Interviewer: The target is the flagellar motor switch protein FliM from Caulobacter vibrioides: MADELDDQAAMAQWASENPPGGGEGVNEFGDFSGGMGGWDDGGGDGASERILNQDEIDSLLGFDLSGDGSDDRTGIRAIINSALVSYERLPMLEIVFDRLVRLMTTSLRNFTSDNVEVSLDNISSIRFGDYLNSIPLPAILAVFRAEELDNYGLLTVDSNLIYSIVDVLLGGRRGTAAMRIEGRPYTTIERVLVQRMIEVVLHDLKSAFEPLHPVSFSLDRLETNPRFAAIARPANAAILVKLRIDMEDRGGRIELLLPYATLEPIRKMLLQQFMGEKFGRDNIWEGHLATELWTTQMEVRAVLDEQQVPLSRVLNMQVGDTLMLNATPDSLVELRAGAIPLTRGRMGRRNHSIAVRAEAPLTPAAKKAVQKLK

The starting design is a 118-residue minibinder: SDEELEEIKQRVAELLDKIIQLAERLEEAGDPELLRKLEEEIWELLLEVWDLMFELLKLEEGDPEELDKLIEALLELEELIRILLQALEQMTEGDPEKAEELLKRAEELIREVEELKK

The predicted pose of the binder on its target:
């Protein structure tokens, strides 16, 4: 009855709730691995078993995002088998939150007309119920909807930030030194001001996600009692992002909670490798997609010539036979990826190896394959 | 001061004009790219309404009745902008009949705000 088993059950529940739908009969046996391993791991185990195949585990952890070796995968697999904490690593989400912090610094400076600095303290995984029990009260909890993901998230504003924002927006001198008033309900004005700040943050979150996937975040409601902010089952796993908001002599914290179920529709994108400098620019989506294509490996063939030859000639071919090519030593070689011609080039030598130098621009077929990058 | 209050009144009137123009452009929009640009413009108008609200709330002087009327006007402008955001959401997510209903609500609220200010 260890807490580790509860965490593993939450991840297994998440994985079982999001299987690829397909019309196979594999689900008839309750075997989650029918499409995943197709071979071995689930040999008759029950349907409630928490099962991720090795490819899914590798993808969730982002092993290949570092590009380094398999040593990390062996050690990380041992950690996964003993705890679910390692399932929360979503490398692209970390990049999104780095962007969010930069956007929020600008937006909150504008919103408050004050010196504001936003920094990322922590990204971690937590059970939803444990999070709700951990929130220091009083606080404001904003339930928000991720519209394109058709699910919810939670944004918590701590007491210090609430009073800091009210003080800054209402002129500073009222409530000098931000007197903390423990236990009283927030006034209507305080709630409205904090709601507007929350809406600024949600707008920045939309902008932070846009290069990866357009997601709109809308405020559903504000709560002060965590019981009314139950957007997920208590055992469900979620990503918790802690942000620190610094103002000269005041500030506080914002915590953003995204259940894994909320992120599931874009899970594939969140697990992909990313090259960081281009992601931080205004056209991050364009730069991110181009980087992903440039890191994808594909077979490129250098074709000297293609000829149709009678089958009898091929079957009778012997060592020493000559096949005349419609090419000369100076002819350009066509570079292909599969059936798609990429460009033409001149053969030569570089560093004691045969090489092909591109001599023409990309073909229309190759350009068509890339056109959606813009 | 009376000068500060009059400046805020003028900015409120300018905001209403901008909102009216934006609502008209939203009714005519059918292009997803134009809708995205309109969403950004609507957001900027919301930020301007909030800026005016904060400036008004920071005023320590002035006729309390006039201040209350301006606060009420700004709250009505904020509601109008939120209706336009909802309409835009329906136009992009595919319920044009609901979007049209929201735009009609926006037009009615515009008339109410214009009559109230006069």
């Amino acid at each position: 009855m260890a807490d580790e088993l509860d965490d593993q059950a939450a991840m297994a529940q998440w994985a079982s709730e999001n299987p690829p739908g397909g019309g196979e009969g594999v689900n008839e046996f309750g075997d989650f691995s029918g499409g995943m391993g197709g071979w071995d791991d689930g040999g008759g185990d029950g349907a409630s078993e928490r099962i991720l195949n090795q490819d899914e585990i590798d993808s969730l952890l982002g092993f290949d995002l570092s590009g380094d070796g398999s040593d990390d995968r062996t050690g990380i697999r041992a950690i996964i088998n003993s705890a679910l904490v390692s399932y929360e690593r979503l490398p692209m989400l970390e990049i999104v939150f780095d962007r969010l912090v930069r956007l929020m610094t600008t937006s909150l400076r504008n919103f408050t007309s004050d010196n504001v600095e936003v920094s990322l303290d922590n990204i971690s995984s937590i059970r939803f119920g444990d999070y709700l029990n951990s929130i220091p009260l009083p606080a404001i909890l904003a339930v928000f909807r991720a519209e394109e993901l058709d699910n919810y998230g939670l944004l918590t504003v701590d007491s210090n930030l609430i009073y800091s924002i009210v003080d800054v927006l209402l002129g500073g001198r009222r409530g000098t030194a931000a007197m903390r008033i423990e236990g009283r309900p927030y006034t209507t004005i305080e709630r409205v001001l904090v709601q507007r700040m929350i809406e600024v943050v949600l707008h920045d979150l939309k902008s932070a996600f846009e290069p990866l996937h357009p997601v709109s975040f809308s405020l559903d409601r504000l709560e002060t009692n965590p019981r009314f902010a139950a957007i997920a089952r208590p055992a469900n796993a979620a990503i918790l992002v802690k942000l620190r908001i610094d103002m000269e002599d005041r500030g506080g914290r914002i915590e953003l909670l995204l259940p894994y179920a909320t992120l599931e529709p874009i899970r594939k994108m969140l697990l992909q490798q990313f090259m960081g400098e281009k992601f931080g620019r205004d056209n991050i989506w364009e730069g991110h997609l181009a980087t992903e294509l440039w890191t994808t490996q594909m077979e490129v063939r250098a074709v000297l010539d293609e000829q149709q030859v009678p089958l009898s000639r091929v079957l009778n071919m012997q060592v020493g036979d000559t096949l005349m090519l419609n090419a000369t030593p100076d002819s350009l070689v066509e570079l292909r990826a599969g059936a798609i011609p990429l460009t033409r080039g001149r053969m030569g030598r570089r560093n004691h190896s045969i090489a092909v130098r591109a001599e023409a621009p990309l073909t229309p077929a190759a350009k068509k394959a890339v056109q959606k990058l813009k | 001061s009376d000068e500060e209050l009059e400046e805020i009144k003028q900015r409120v009137a300018e905001l209403l004009d901008k909102i009216i123009q934006l609502a008209e452009r939203l009714e005519e929009a059918g292009d997803p790219e134009l809708l995205r640009k309109l969403e950004e413009e609507i957001w900027e108008l919301l930020l301007e309404v909030w800026d005016l609200m904060f400036e008004l709330l920071k005023l320590e002087e002035g006729d309390p009745e006039e201040l209350d009327k301006l606060i009420e006007a700004l709250l009505e402008l904020e509601e109008l902008i939120r209706i336009l955001l909802q309409a835009l959401e329906q136009m992009t997510e595919g319920d044009p009949e609901k979007a049209e209903e929201l735009l009609k609500r926006a037009e009615e609220l515009i008339r109410e705000v214009e009559e109230l200010k006069k």

Where does it sit?

Designer: Its second and third helices face a mostly helical site. There the target offers hydrophobic side chains, including Phe111, Leu169, Leu193 and Val200, and charged ones, including Glu147, Glu148, Arg196, Glu199 and Lys206. Every structure and outcome here is a computed prediction, not a laboratory measurement.

Interviewer: The first trial is E78Q, at a binder glutamate that forms a salt bridge with target Arg196. Tell me if it compromises binding.

Designer: Yes, predicted binding is severely compromised, and the binder has no reliable placement. Glutamine is similar in size but neutral, which suggests that negative charge near target Arg196 matters. The start remains the baseline, the best design so far.

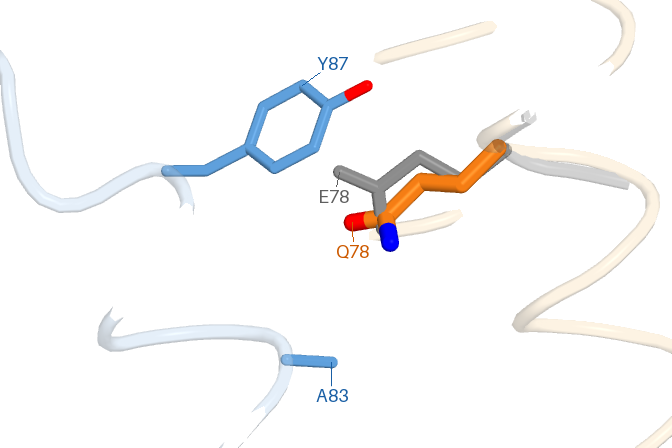
E78Q with the old binder laid onto the new pose, showing the old side chain in gray, the new in orange, and target Ala83 and Tyr87 in blue. The close-ups each come from a single predicted structure, whose polar contacts are dashed; a bond that most other predictions lack is treated as absent in the text.

Interviewer: Binder Phe54 rests against target Phe111, Leu169 and Leu193. How does F54V affect the thermodynamic favourability of binding?

Designer: It is predicted to drop sharply, so the baseline stands. No convincing complex emerges. Valine may be too short to fill this hydrophobic patch.

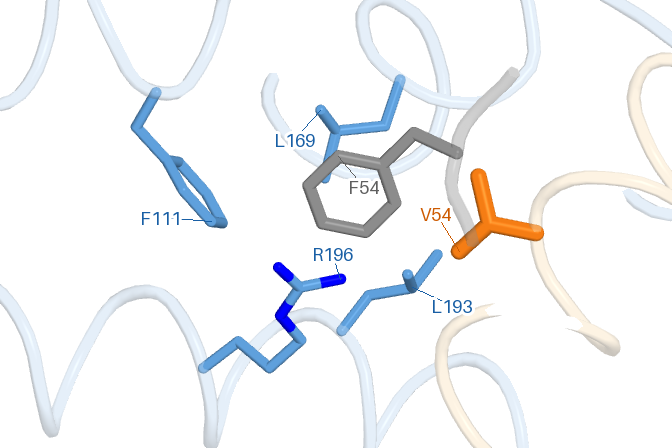
F54V with target Phe111, Leu169, Leu193 and Arg196.

Interviewer: Binder Met53 only grazes target Arg196. Does M53E leave binding intact?

Designer: Yes, and it greatly improves predicted binding, so it enters the baseline. The new glutamate forms a salt bridge with that arginine, probably turning a marginal contact into a useful attraction.

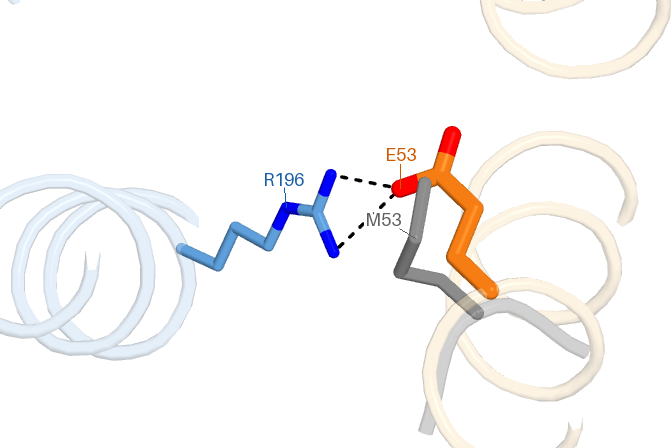
M53E with target Arg196.

Interviewer: Binder Glu93 lies near the like charge of target Glu148. State whether E93N is favourable or unfavourable.

Designer: Neither; it looks neutral in the prediction and isn't carried forward. The asparagine brushes target Glu148 and Ser216, while binder Glu60 gains a salt bridge to target Arg174 and a hydrogen bond to its backbone. Removing the repulsion apparently isn't enough to help.

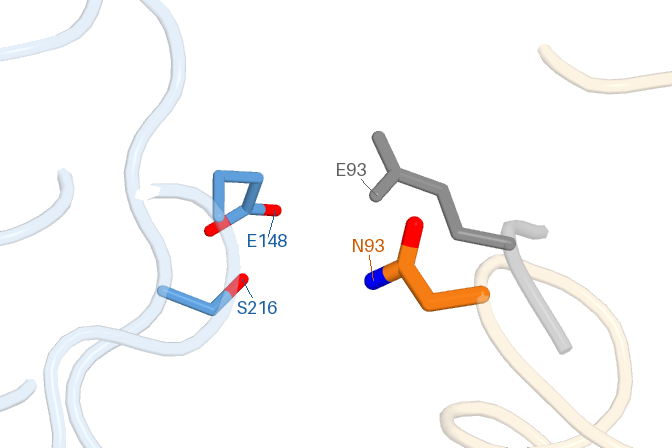
E93N with target Glu148 and Ser216.

Interviewer: F54W replaces the binder phenylalanine lying against target Phe111, Leu169 and Leu193. Give me a call: keep, cut, or indifferent?

Designer: Cut; modelled binding is far worse, and the binder's position becomes uncertain. Tryptophan may be too bulky where valine seems too small.

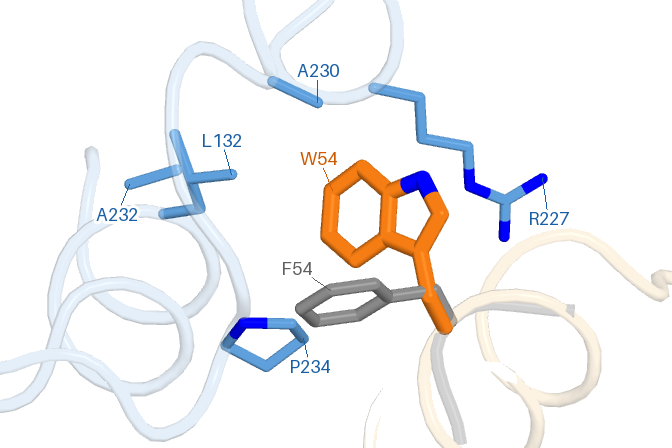
F54W with the old binder laid onto the new pose, showing target Leu132, Arg227, Ala230, Ala232 and Pro234.

Interviewer: Binder Leu47 makes only glancing contact with target Val200. Tell me if L47N compromises binding.

Designer: Yes, heavily in the prediction, so leucine stays. There is no dependable pose to inspect. Asparagine is polar and a poor helix former, so it might unsettle the binder helix carrying Trp43 and Trp50.

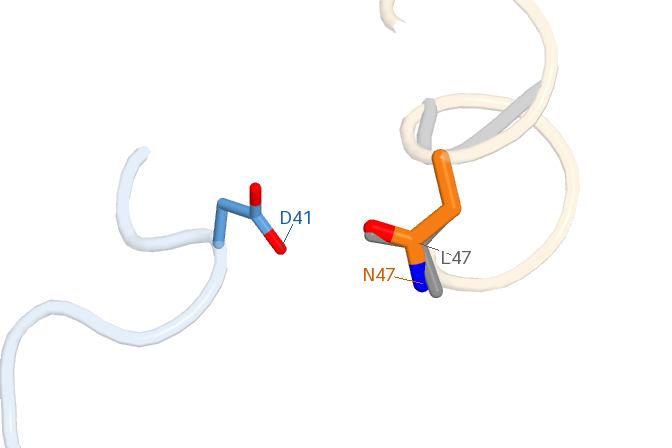
L47N with the old binder laid onto the new pose, showing target Asp41.

Interviewer: Binder Phe54 still meets target Phe111, Leu169 and Leu193. What does F54I do to the favourability of binding?

Designer: Computed favourability goes up, making this the baseline. Isoleucine keeps target Leu169 and Leu193 but gives up Phe111, and binder Leu57 loses its packing against target Leu170. The contacts alone don't explain the gain. Perhaps isoleucine fits more comfortably than either aromatic residue while reaching farther than valine.

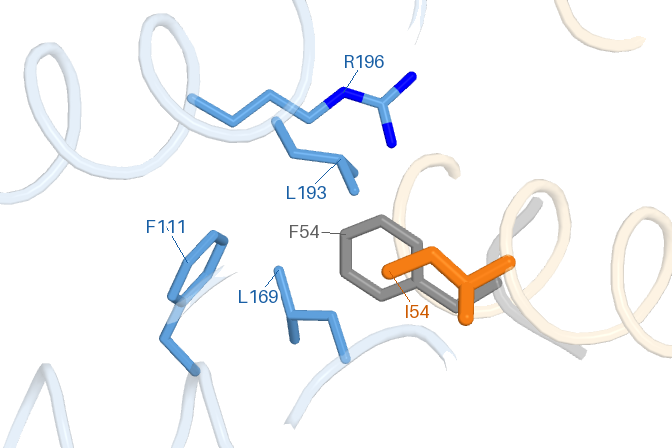
F54I with target Phe111, Leu169, Leu193 and Arg196.

Interviewer: The next trial combines I54F, E89Y and T92H. Binder Ile54 touches target Leu169 and Leu193, binder Glu89 is near target Glu147, and binder Thr92 has no steady partner. Is binding left intact?

Designer: No, predicted binding is impaired, and the baseline holds. The phenylalanine meets the same leucines, the tyrosine lies against target Glu147, Ser216 and Ser218, and the histidine against target Glu148. The binder shifts, and its Arg36 gains contacts, but losses include the salt bridge from binder Glu39 to target Lys206. Undoing the isoleucine may contribute, though this trial can't apportion blame.

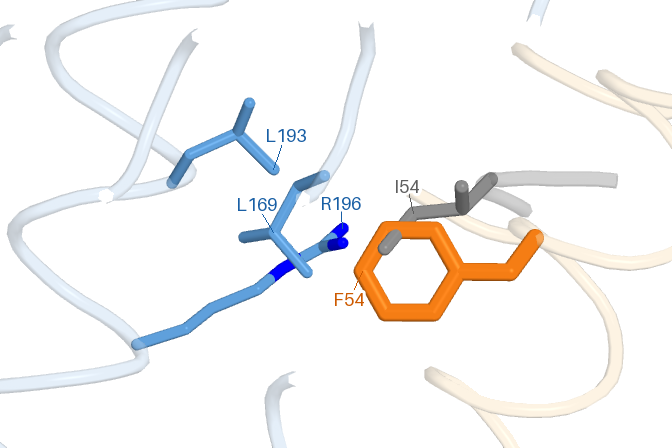
I54F with target Leu169, Leu193 and Arg196.

Interviewer: Now take W50I, R82Y and T92W together. Binder Trp50 lies across target Phe111, Arg196 and Glu199, binder Arg82 pairs with target Glu199, and binder Thr92 has no lasting contact. Favourable or unfavourable?

Designer: Strongly unfavourable as modelled, so none is kept. The complex has no well-defined arrangement. Losing a broad aromatic surface, losing a salt bridge or adding bulk could each be responsible.

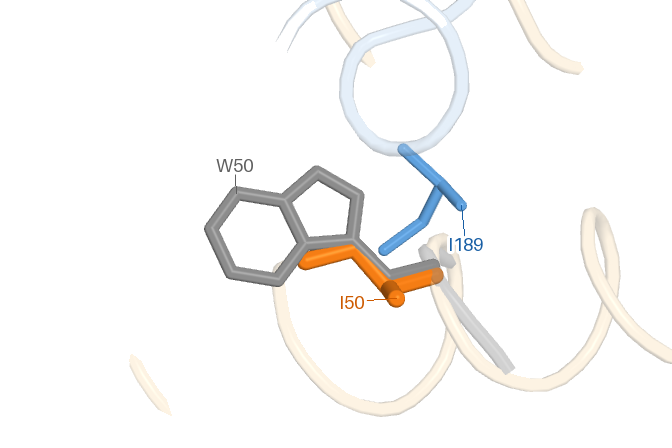
W50I with the old binder laid onto the new pose, showing target Ile189.

Interviewer: Binder Arg36 skims target Glu210, binder Trp50 has the packing just described, and binder Glu93 is near target Glu148. What's your call on R36H, W50Q and E93N together?

Designer: Cut; expected binding falls steeply, with no trustworthy pose. E93N alone looks neutral on an earlier baseline, which points toward the other replacements. I suspect the lost tryptophan, though it is never changed alone.

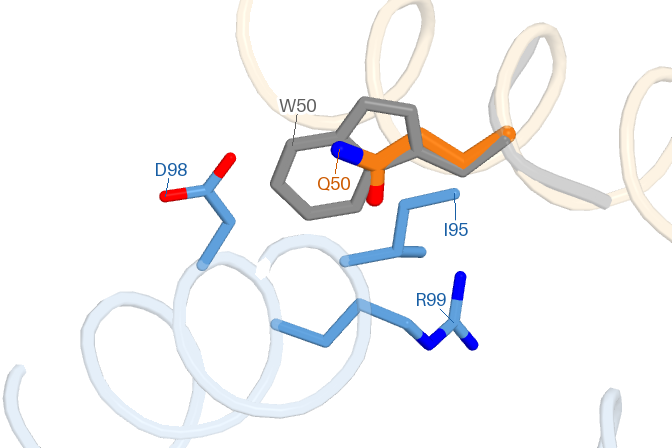
W50Q with the old binder laid onto the new pose, showing target Ile95, Asp98 and Arg99.

Interviewer: Binder Asp51 and Thr92 lack steady target contacts, and binder Glu93 still neighbours target Glu148. Tell me if combining D51K, T92R and E93R compromises binding.

Designer: It doesn't; predicted binding strengthens slightly, and all three join the baseline. In a shifted pose, binder Lys51 hydrogen-bonds to target Asn110. Binder Arg92 forms a salt bridge with target Glu148 and a hydrogen bond with target Ser216, though it approaches the like charge of target Lys206. Binder Arg93 leans on target Glu147. Positive charge plausibly suits those glutamates, but no single replacement can take the credit.

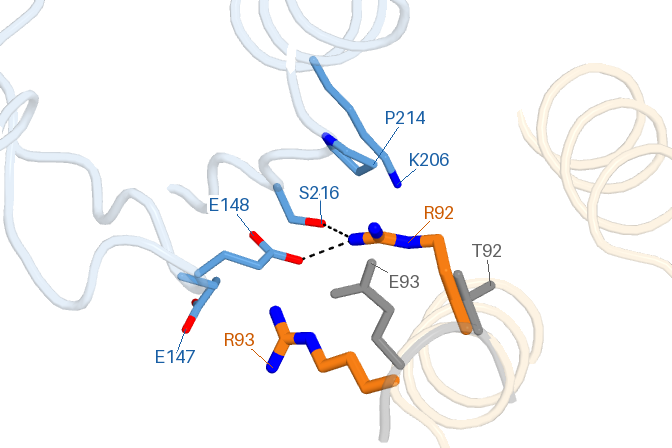
T92R and E93R with the old binder laid onto the new pose, showing target Glu147, Glu148, Lys206, Pro214 and Ser216.

Interviewer: Binder Asp68 has no regular partner on the target. How is favourability affected by D68S?

Designer: It is computed to be about the same, so the baseline stays. Serine finds no steady partner either, which may be why. Binder Leu57 and Lys58 pick up contacts elsewhere without evident benefit.

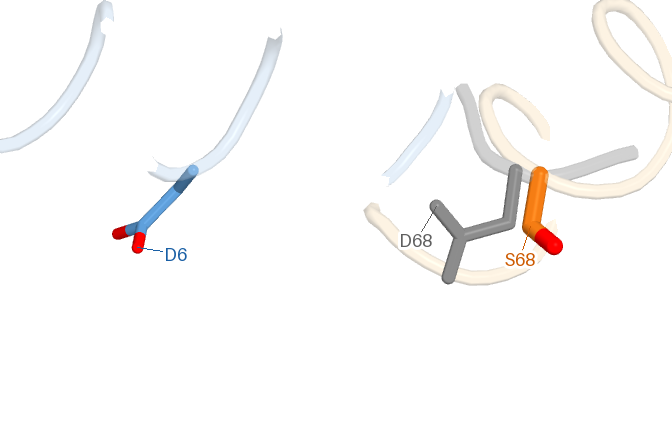
D68S with target Asp6.

Interviewer: In the baseline, binder Leu57 makes no consistent target contact. Does L57N leave binding intact?

Designer: No, it badly impairs predicted binding and is dropped. The asparagine's backbone hydrogen-bonds to target Arg173, but the binder shifts. Despite new contacts nearby, binder Glu40, Lys51 and Ile54 lose theirs with target His203, Asn110 and Leu169, respectively. Leucine may support the helix that positions them.

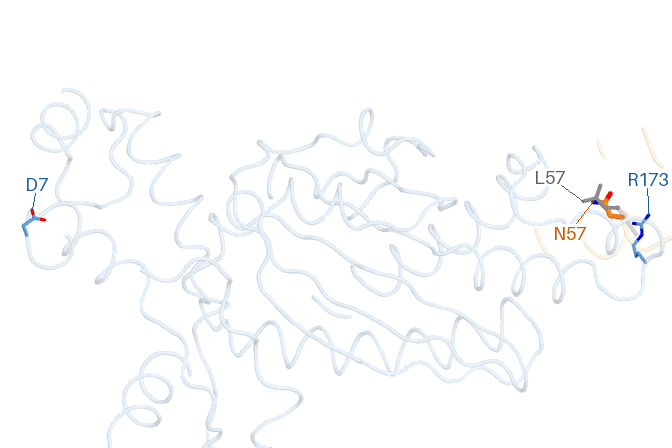
L57N with target Asp7 and Arg173.

Interviewer: Consider E79H, E89R and R92T. Binder Glu79 has no stable contact. Binder Glu89 and Arg92 form salt bridges with target Lys206 and Glu148, respectively, and both hydrogen-bond to target Ser216. State whether the set is favourable or unfavourable.

Designer: Neither; modelled binding is essentially flat, and the baseline is retained. None of the new side chains holds a target contact. The pose moves, binder Glu40 pairs with target Lys206, and binder Trp50 leaves target Phe111. Binder Glu89 and Arg92 each also sit near a like charge in the baseline, so lost attractions and repulsions may cancel.

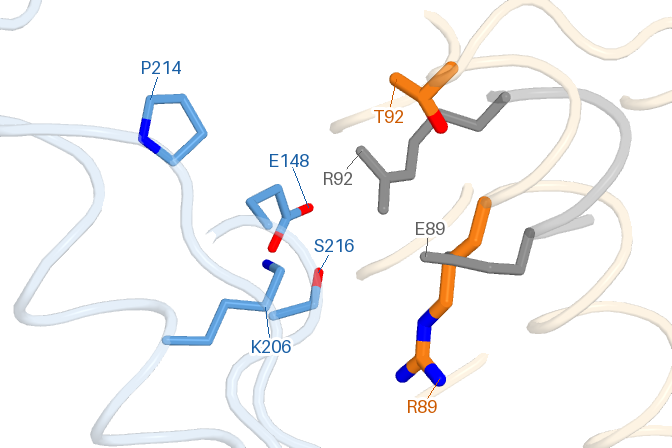
R92T and E89R with target Glu148, Lys206, Pro214 and Ser216.

Interviewer: Which design is best overall?

Designer: The one carrying D51K, M53E, F54I, T92R and E93R, which has a confidently modelled interface and is predicted to bind far better than the start: SDEELEEIKQRVAELLDKIIQLAERLEEAGDPELLRKLEEEIWELLLEVWKLEIELLKLEEGDPEELDKLIEALLELEELIRILLQALEQMRRGDPEKAEELLKRAEELIREVEELKK

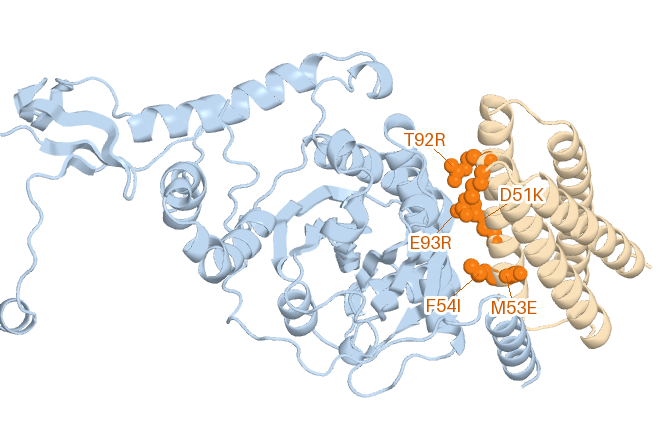
The whole final complex, with the target pale blue, the binder pale orange and side chains that differ from the start as orange spheres.

Interviewer: What does this target want from a binder?

Designer: The predictions favour negative charge near target Arg196, with glutamates at binder positions 53 and 78, and a medium-sized hydrophobic side chain at binder position 54, where isoleucine meets target Leu169 and Leu193.

Binder Trp43 covers target Glu199, Val200 and His203, while binder Trp50 covers target Phe111, Arg196 and Glu199. Binder Glu39 and Arg82 add salt bridges to target Lys206 and Glu199. None of these binder residues is varied alone, so their importance is inferred. Positive side chains at binder positions 51, 92 and 93 bring a small predicted gain as a group.

The predictions argue against neutralizing binder Glu78, putting valine or tryptophan at position 54, and probably replacing Trp50. They also disfavour asparagine in place of binder Leu47 or Leu57, even though those leucines make little direct contact with the target.